The binder, an antibody Fv, covered a largely helical surface of a DUF86 domain-containing protein from Methanoregulaceae, where charged side chains lay among small nonpolar ones.

Target: MSEKRAYALFLYDMACAVDKILEYTKSLSRQNLLENELVKDAILRNIQVLGDAAKKVPPEFIASHQEIDWKGIAGLRDIITHQYFRVDWNILWTTIQEDLPPLSSTLHSLLERSLADDNGRSV

Starting design: VH: EVQLVQSGAEVKKPGESLKISCKGSGYTFTDYFIGWVRQMPGKGLEWMGLIYPDTSFTEYSPSFQGQVTISADKSITTAYLQWSSLKASDTAMYYCAREDPYDTIGLDSWGQGTLVTVSS VL: DIVMTQTPLSSPVTLGQPASISCRSSQSLLGTDRINYLSWLQQRPGQPPRLLIYEASKRFSGVPDRFSGSGAGTDFTLKISRVEAEDVGVYYCMQNLLYPFTFGGGTKVEIK

Here is the predicted structure of the unmutated complex.
């Protein structure tokens, strides 16, 4: 275990981005989302933040924490960045509903452990 | 132009130590994992583990944990696979291969292999 | 560990005829990005493995278009539309979703 402290800021950015997406969509139907360009833009911005932060997490942390789909998260950002007008919102809606809630839980757990290590508490 | 060049074939006896090498060139060595793959004679492929040369972080397949040591010297862009005491069952071809930890491609470049023969 | 099951074990083919190789994983290889983390490798006699297909269906650089991959989730197929003499060898599927990476048992393609 070498660079736990160095990744905490990126984990925080990821958790914040995921939580924002979940908050923006928590009372929406798929149809309501499809009709709301402002929320769609906010989601896409936070997916970019999420993917950018994931690409900055150290490789050894990625290899040791496979409960998070790091490459898939980074891949979402690349799709959004290069093909934003071709985004399949039905697929993205499914990702938000099924994949982001457990990701949020996992990120908060890892972040809590990272902060405990910073305070000198062994994990 | 990416190349992984492995050390030459080895003939050893049970109980001897061995360290084989994999030298990378044509890319930024510290940006990629180096993985090791075993192929026993006439058999398929088995992923043994990886190293991140920049920090020397290693991850082992459970089947190989405690059986081998993976290491690297980033100053000479070289990764190593090492046995402290060889067994006849270690007779195999050993490949190194690189992986971008952030990409979807997997093992995109392979070394030529190092044949290790362990016999009494 | 994700178990990869590959069929057939041997595929003798007549030159110019198609070959088809099946691979099944013990769990879905679909990532959050909706990409399947499945690769196909070719090992010609006396040579190291080389990457043919990644993301289940994308040809790696320099791979002829007679090689194609398909499938999703847990079921994948490699097809060679017209087998050539240089295609003789053993083909492996590999998953790169989770460490340890795991391989199918291999399919030997040979000319009959």
């Amino acid at each position: 275990m070498s660079e736990k402290r160095a990744y905490a800021l990126f984990l925080y950015d990821m958790a914040c981005a995921v939580d924002k997406i979940l908050e923006y969509t928590k009372s929406l139907s798929r149809q309501n989302l499809l009709e709301n360009e402002l929320v769609k833009d906010a989601i896409l911005r936070n997916i970019q933040v999420l993917g950018d932060a994931a690409k900055k997490v150290p490789p050894e942390f990625i290899a040791s924490h496979q409960e998070i789909d790091w490459k898939g998260i980074a891949g979402l950002r690349d799709i959004i960045t290069h093909q934003y007008f071709r985004v399949d919102w039905n697929i993205l809606w499914t990702t938000i509903q099924e994949d982001l809630p457990p990701l949020s839980s996992t990120l908060h757990s890892l972040l809590e452990r990272s902060l405990a290590d910073d305070n000198g508490r062994s994990v | 132009e990416v190349q992984l060049v492995q050390s030459g074939a080895e003939v050893k006896k049970p109980g001897e130590s061995l360290k084989i090498s994999c030298k990378g060139s044509g890319y930024t060595f510290t940006d990629y994992f180096i993985g090791w793959v075993r192929q026993m004679p006439g058999k398929g492929l088995e992923w043994m583990g990886l190293i991140y040369p920049d920090t020397s972080f290693t991850e082992y397949s459970p089947s190989f944990q405690g059986q081998v040591t993976i290491s690297a010297d980033k100053s000479i862009t070289t990764a190593y696979l090492q046995w402290s005491s060889l067994k006849a069952s270690d007779t195999a071809m050993y490949y190194c291969a690189r992986e971008d930890p952030y990409d979807t491609i997997g093992l995109d470049s392979w070394g030529q292999g190092t044949l290790v023969t362990v016999s009494s | 560990d994700i178990v990869m099951t590959q069929t057939p074990l041997s595929s003798p083919v007549t030159l110019g005829q198609p070959a088809s190789i099946s691979c099944r994983s013990s769990q879905s290889l679909l990532g959050t990005d909706r990409i399947n983390y499945l690769s196909w490798l070719q090992q010609r006699p006396g040579q190291p493995p080389r990457l043919l297909i990644y993301e289940a269906s994308k040809r790696f650089s320099g791979v002829p278009d007679r090689f194609s991959g398909s499938g999703a989730g847990t079921d994948f197929t490699l097809k060679i539309s017209r087998v050539e003499a240089e295609d003789v060898g053993v083909y492996y599927c590999m998953q790169n979703l989770l460490y340890p990476f795991t391989f199918g048992g291999g399919t030997k393609v040979e000319i009959k």

All structures and outcomes were computed, not measured, and real binding may differ. Numbering is sequential along each chain; binder residues are marked heavy or light, and unmarked residues are the target's.

## Round 1

Heavy F33A/Y52H and light D33L replaced two rings lying against P59 and an aspartate close to the like-charged D69. Their predicted effect was to strengthen binding greatly, and this design became the reference, the running best on which further changes were made.

Light L33 packed against D69, G72, I73 and D99, its backbone hydrogen-bonding to D69. Heavy H52 retained P59, while heavy A33 made no stable contact. Relieved repulsion and added packing may have helped, although no change was isolated.

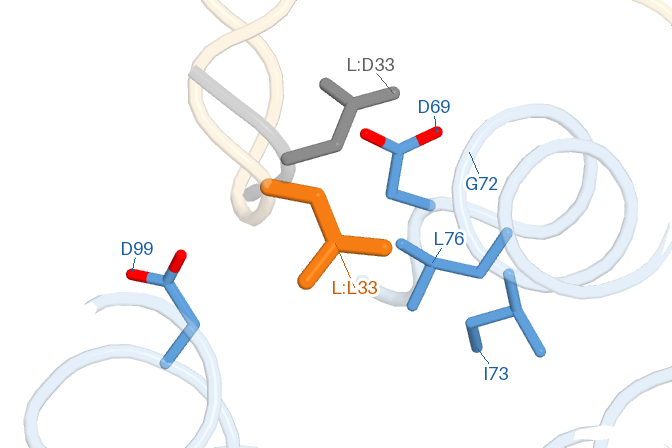
Light D33L (old side chain gray, overlaid on the new pose; new side chain orange) with target D69, G72, I73, L76 and D99 (blue). Throughout, dashed lines are the polar contacts of just the one model drawn; the text follows the consensus of the predictions, so the two can differ.

## Round 2

Heavy H52Y and light L98T altered residues touching P59 and Q66, respectively. Per the model, they probably left recognition intact, and the reference stood. Both contacts persisted, suggesting some tolerance at these positions.

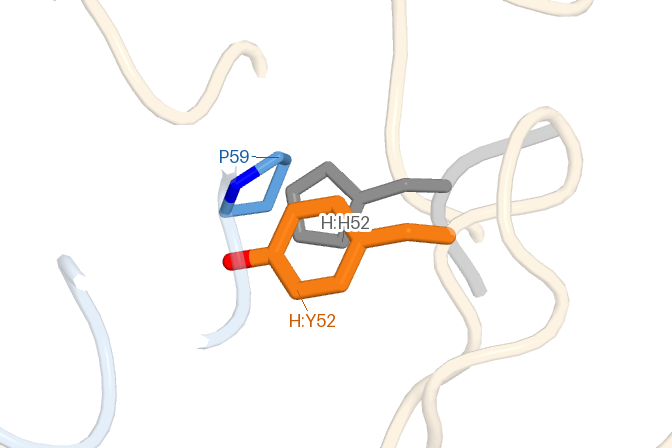
Heavy H52Y beside target P59.

## Round 3

Heavy E59L and light I35H/Y37S came next. Heavy E59 had grazed A63, light I35 had touched G72, and light Y37 had hydrogen-bonded to D69 and the G72 backbone. When these changes entered the reference, predicted binding declined, and they were dropped.

Light S37 disengaged. Light H35 bonded to the tyrosine's former partners, but perhaps could not replace its packing against D69 and K71.

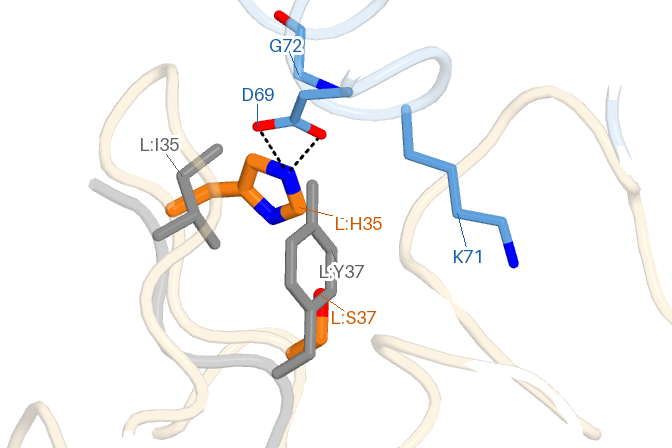
Light I35H/Y37S with target D69, K71 and G72.

## Round 4

Heavy F57M/P101Y and light R34K replaced, in order, a ring covering P59, E60 and A63, a proline whose backbone bonded to K71, and an arginine salt-bridged to E98 and D99. Together they sharply reduced modelled binding and were discarded.

The salt bridges survived, but heavy M57 lost A63, and heavy Y101 traded the K71 bond for packing against P59 and I62. Either loss could have contributed.

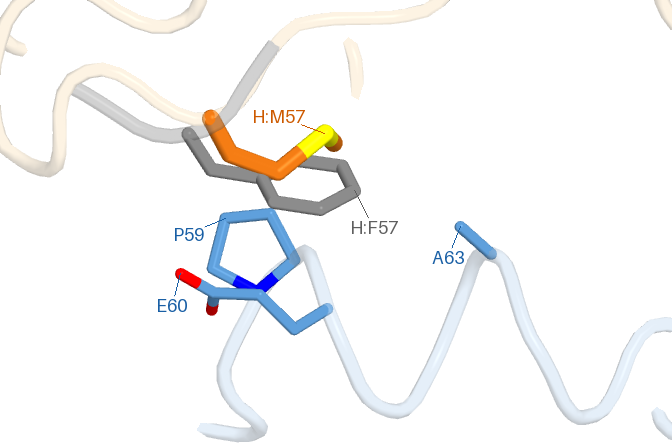
Heavy F57M with target P59, E60 and A63.

## Round 5

Heavy Y102M/T104V accompanied light Y37I. Heavy Y102 had rested against A54, K55 and I62 and bonded to the V57 backbone; the other two residues had touched K71. The computed effect was to weaken binding greatly, so the reference remained.

Heavy M102 kept its packing partners and added W70, but both tyrosines' hydrogen bonds vanished, a plausible cost of wholly nonpolar replacements.

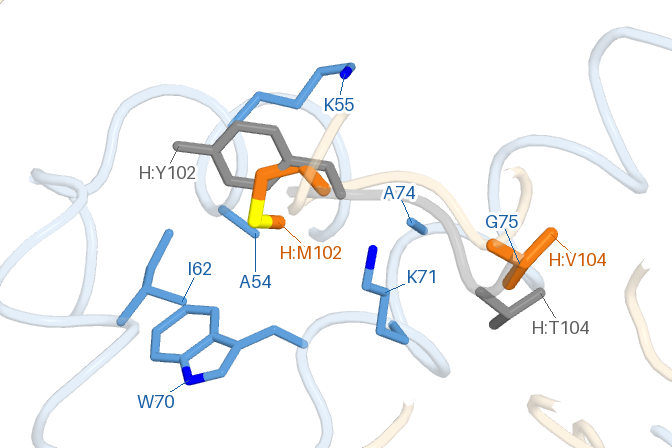
Heavy Y102M/T104V near target A54, K55, I62, W70 and K71.

## Round 6

Heavy E99L and light L33V replaced the salt-bridge partner of K71 and the leucine contacting D69, G72, I73 and D99. According to the model, the pair probably impaired recognition, and it was not kept.

K71 lost its salt bridge and its bonds to the heavy CDR-H3 backbone, though it gained one to light N96. The shorter light V33 reached only G72. An unpaired charge and thinner packing were both possible causes.

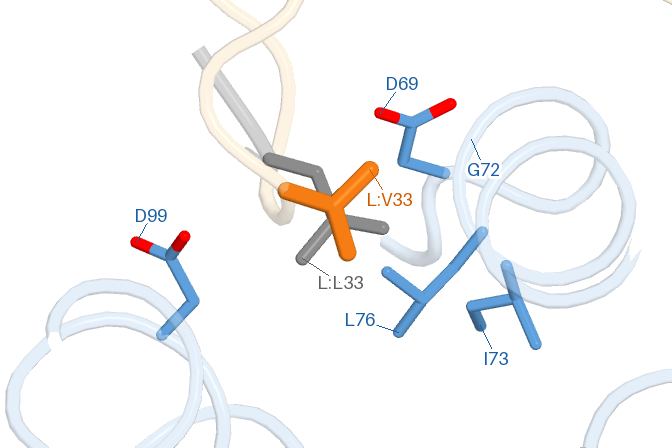
Light L33V with target D69, G72, I73 and D99.

## Round 7

Heavy Y102R and light I35V/Y37V exchanged the tyrosines bonded to V57 and D69 and the isoleucine against G72. With these introduced, predicted binding declined steeply, leaving the reference in place.

Heavy R102 bonded to the K55 and V57 backbones, but light V37 merely touched K71, and heavy D100 and P101 lost their bonds to that lysine. These losses may have outweighed the gains.

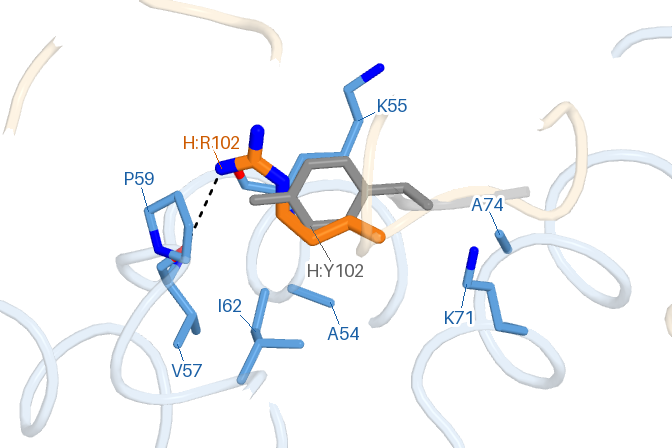
Heavy Y102R near target K55, V57 and I62.

## Round 8

Heavy D103Y and light N96Q changed an aspartate near D78, its backbone bonded to K71, and an asparagine that brushed K71. They greatly reduced expected binding and were set aside. The complex could not be modelled reliably, so contacts offered no explanation.

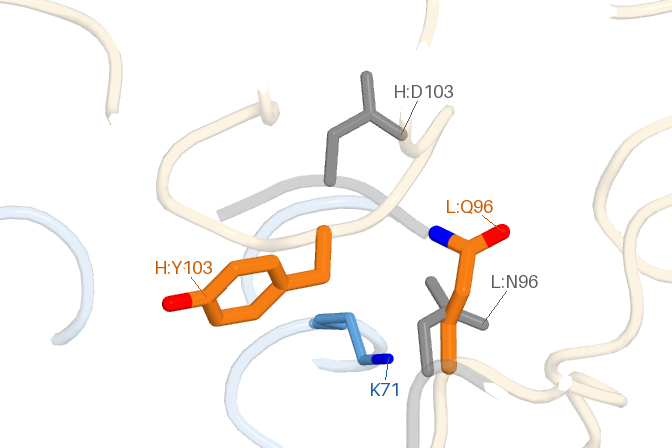
Heavy D103Y and light N96Q with target K71.

## Round 9

Heavy Y102M and light G31L replaced the ring against A54, K55 and I62 and a glycine skirting D69. Their predicted effect was much weaker binding, and neither was retained. The binder's placement was uncertain; lost aromatic packing or glycine flexibility remained conjectures.

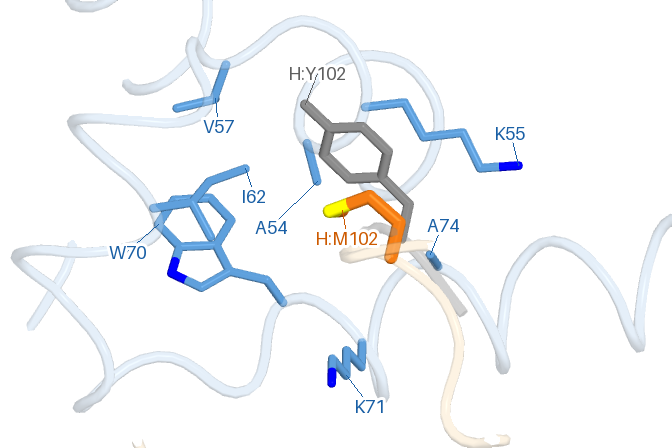
Heavy Y102M near target A54, K55, V57 and I62.

## Round 10

Heavy F57Y/Y102F and light A56G varied the rings lying against A63 and I62, respectively, and an alanine without lasting contact. Per the model, recognition was probably preserved, and the reference was unchanged.

Heavy Y57 kept the same partners, while heavy F102 contacted K55, I62 and A74 without bonding to V57. The ring therefore seemed more important there than the hydroxyl.

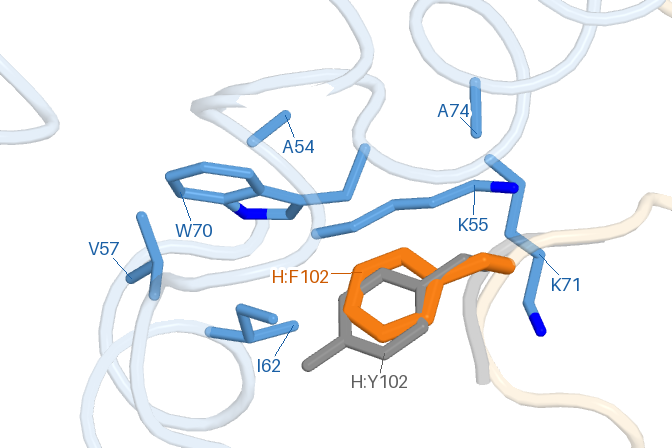
Heavy Y102F near target K55, V57, I62 and A74.

## Round 11

Heavy Y102L/D103E and light G31N altered the residues bonded to V57 and K71 and the glycine near D69. On their introduction, computed binding fell markedly, and they were dropped. No dependable structure emerged to show why.

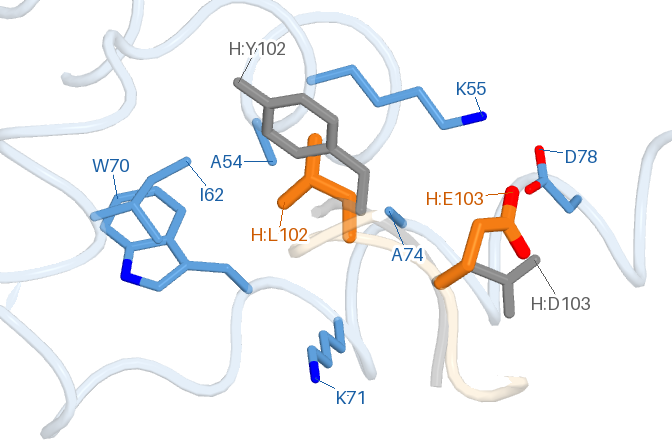
Heavy Y102L/D103E near target K55, I62, K71 and D78.

## Round 12

Heavy H52I/Y102E replaced the histidine on P59 and the tyrosine against A54, K55 and I62. The pair reduced predicted binding severely and was discarded. The new contacts were unresolved, although a carboxylate would probably suit the nonpolar surface around I62 poorly.

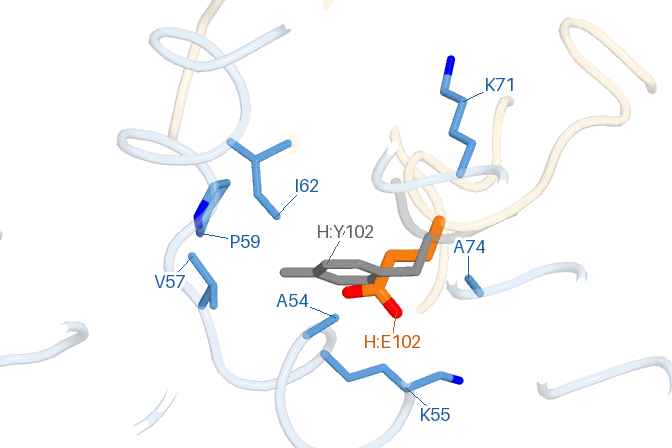
Heavy Y102E near target A54, K55 and I62.

## Round 13

Heavy H52Y and light L33F enlarged the residue on P59 and the leucine against D69, G72, I73 and D99. Their modelled effect was to strengthen binding, and this design became the reference.

Light F33 gave up D69 but extended to L76 and T95, while heavy Y52 still touched only P59. Because heavy H52Y had brought no evident gain in round 2, broader nonpolar packing by the phenylalanine was the likelier cause.

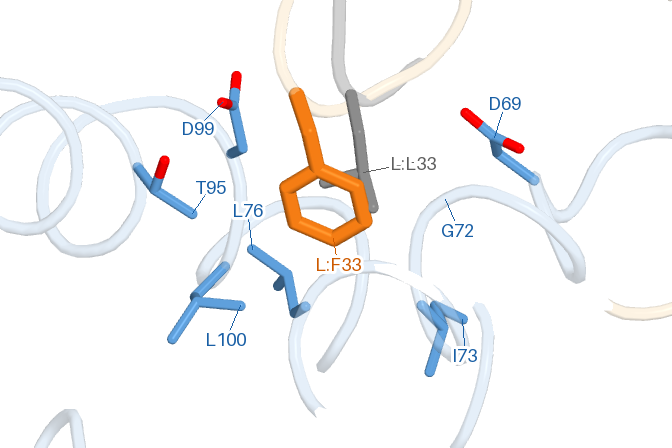
Light L33F with target G72, I73, L76, T95 and D99.

## Round 14

Heavy T55M and light F33L/Y37L replaced a threonine grazing P59 and E60, the ring reaching L76 and T95, and the tyrosine bonded to D69 and G72. The model indicated that recognition was probably much impaired, and the reference stood.

Heavy M55 settled against P58 and P59, but light L33 lost L76, T95 and D99, and light L37 made no hydrogen bonds to the target. The light-chain losses plausibly dominated.

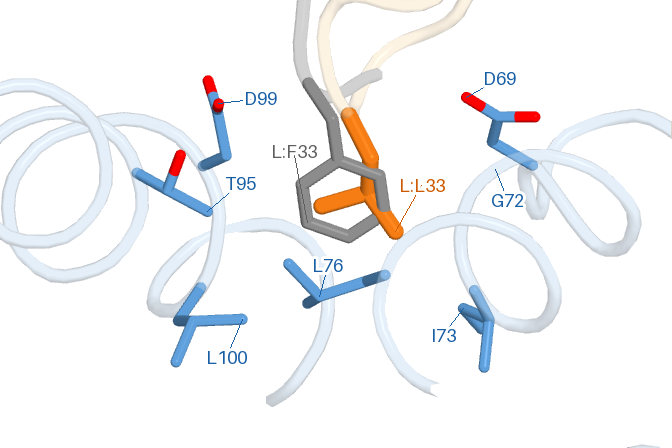
Light F33L with target G72, I73, L76, T95 and D99.

## Final design and target preferences

The best design, from round 13, differed from the start by heavy F33A and light D33F and was predicted to bind far better.

Final design: VH: EVQLVQSGAEVKKPGESLKISCKGSGYTFTDYAIGWVRQMPGKGLEWMGLIYPDTSFTEYSPSFQGQVTISADKSITTAYLQWSSLKASDTAMYYCAREDPYDTIGLDSWGQGTLVTVSS VL: DIVMTQTPLSSPVTLGQPASISCRSSQSLLGTFRINYLSWLQQRPGQPPRLLIYEASKRFSGVPDRFSGSGAGTDFTLKISRVEAEDVGVYYCMQNLLYPFTFGGGTKVEIK

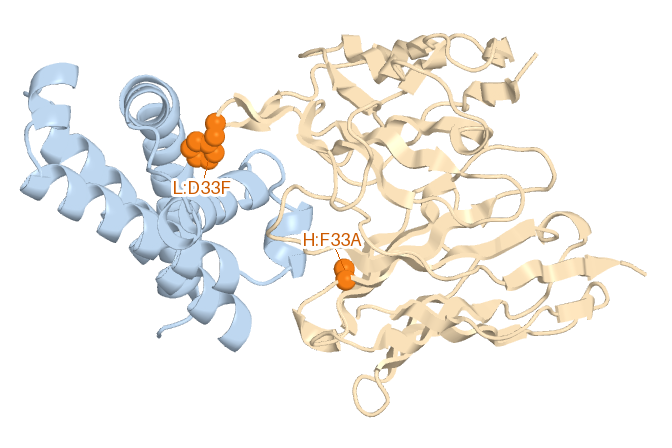
The final complex, with the target pale blue, the binder pale orange and side chains differing from the start as orange spheres.

The predictions favored a large hydrophobic side chain at light 33, preferably phenylalanine, covering G72, I73 and L76. They also favored tyrosine at light 37 to bond with D69 and G72, and tyrosine or phenylalanine at heavy 102 against K55 and I62. K71 was held by the acidic heavy E99 and the CDR-H3 backbone, while a ring at heavy 57 covered P59 to A63 and the basic light R34 paired with E98 and D99.

Since changes were always combined, the features to avoid were inferred from groups. Weaker predicted binding accompanied an acidic or small residue at light 33, loss of tyrosine at light 37, nonaromatic residues at heavy 102, replacement of light G31, and changes around K71 at heavy 99, 101 or 103.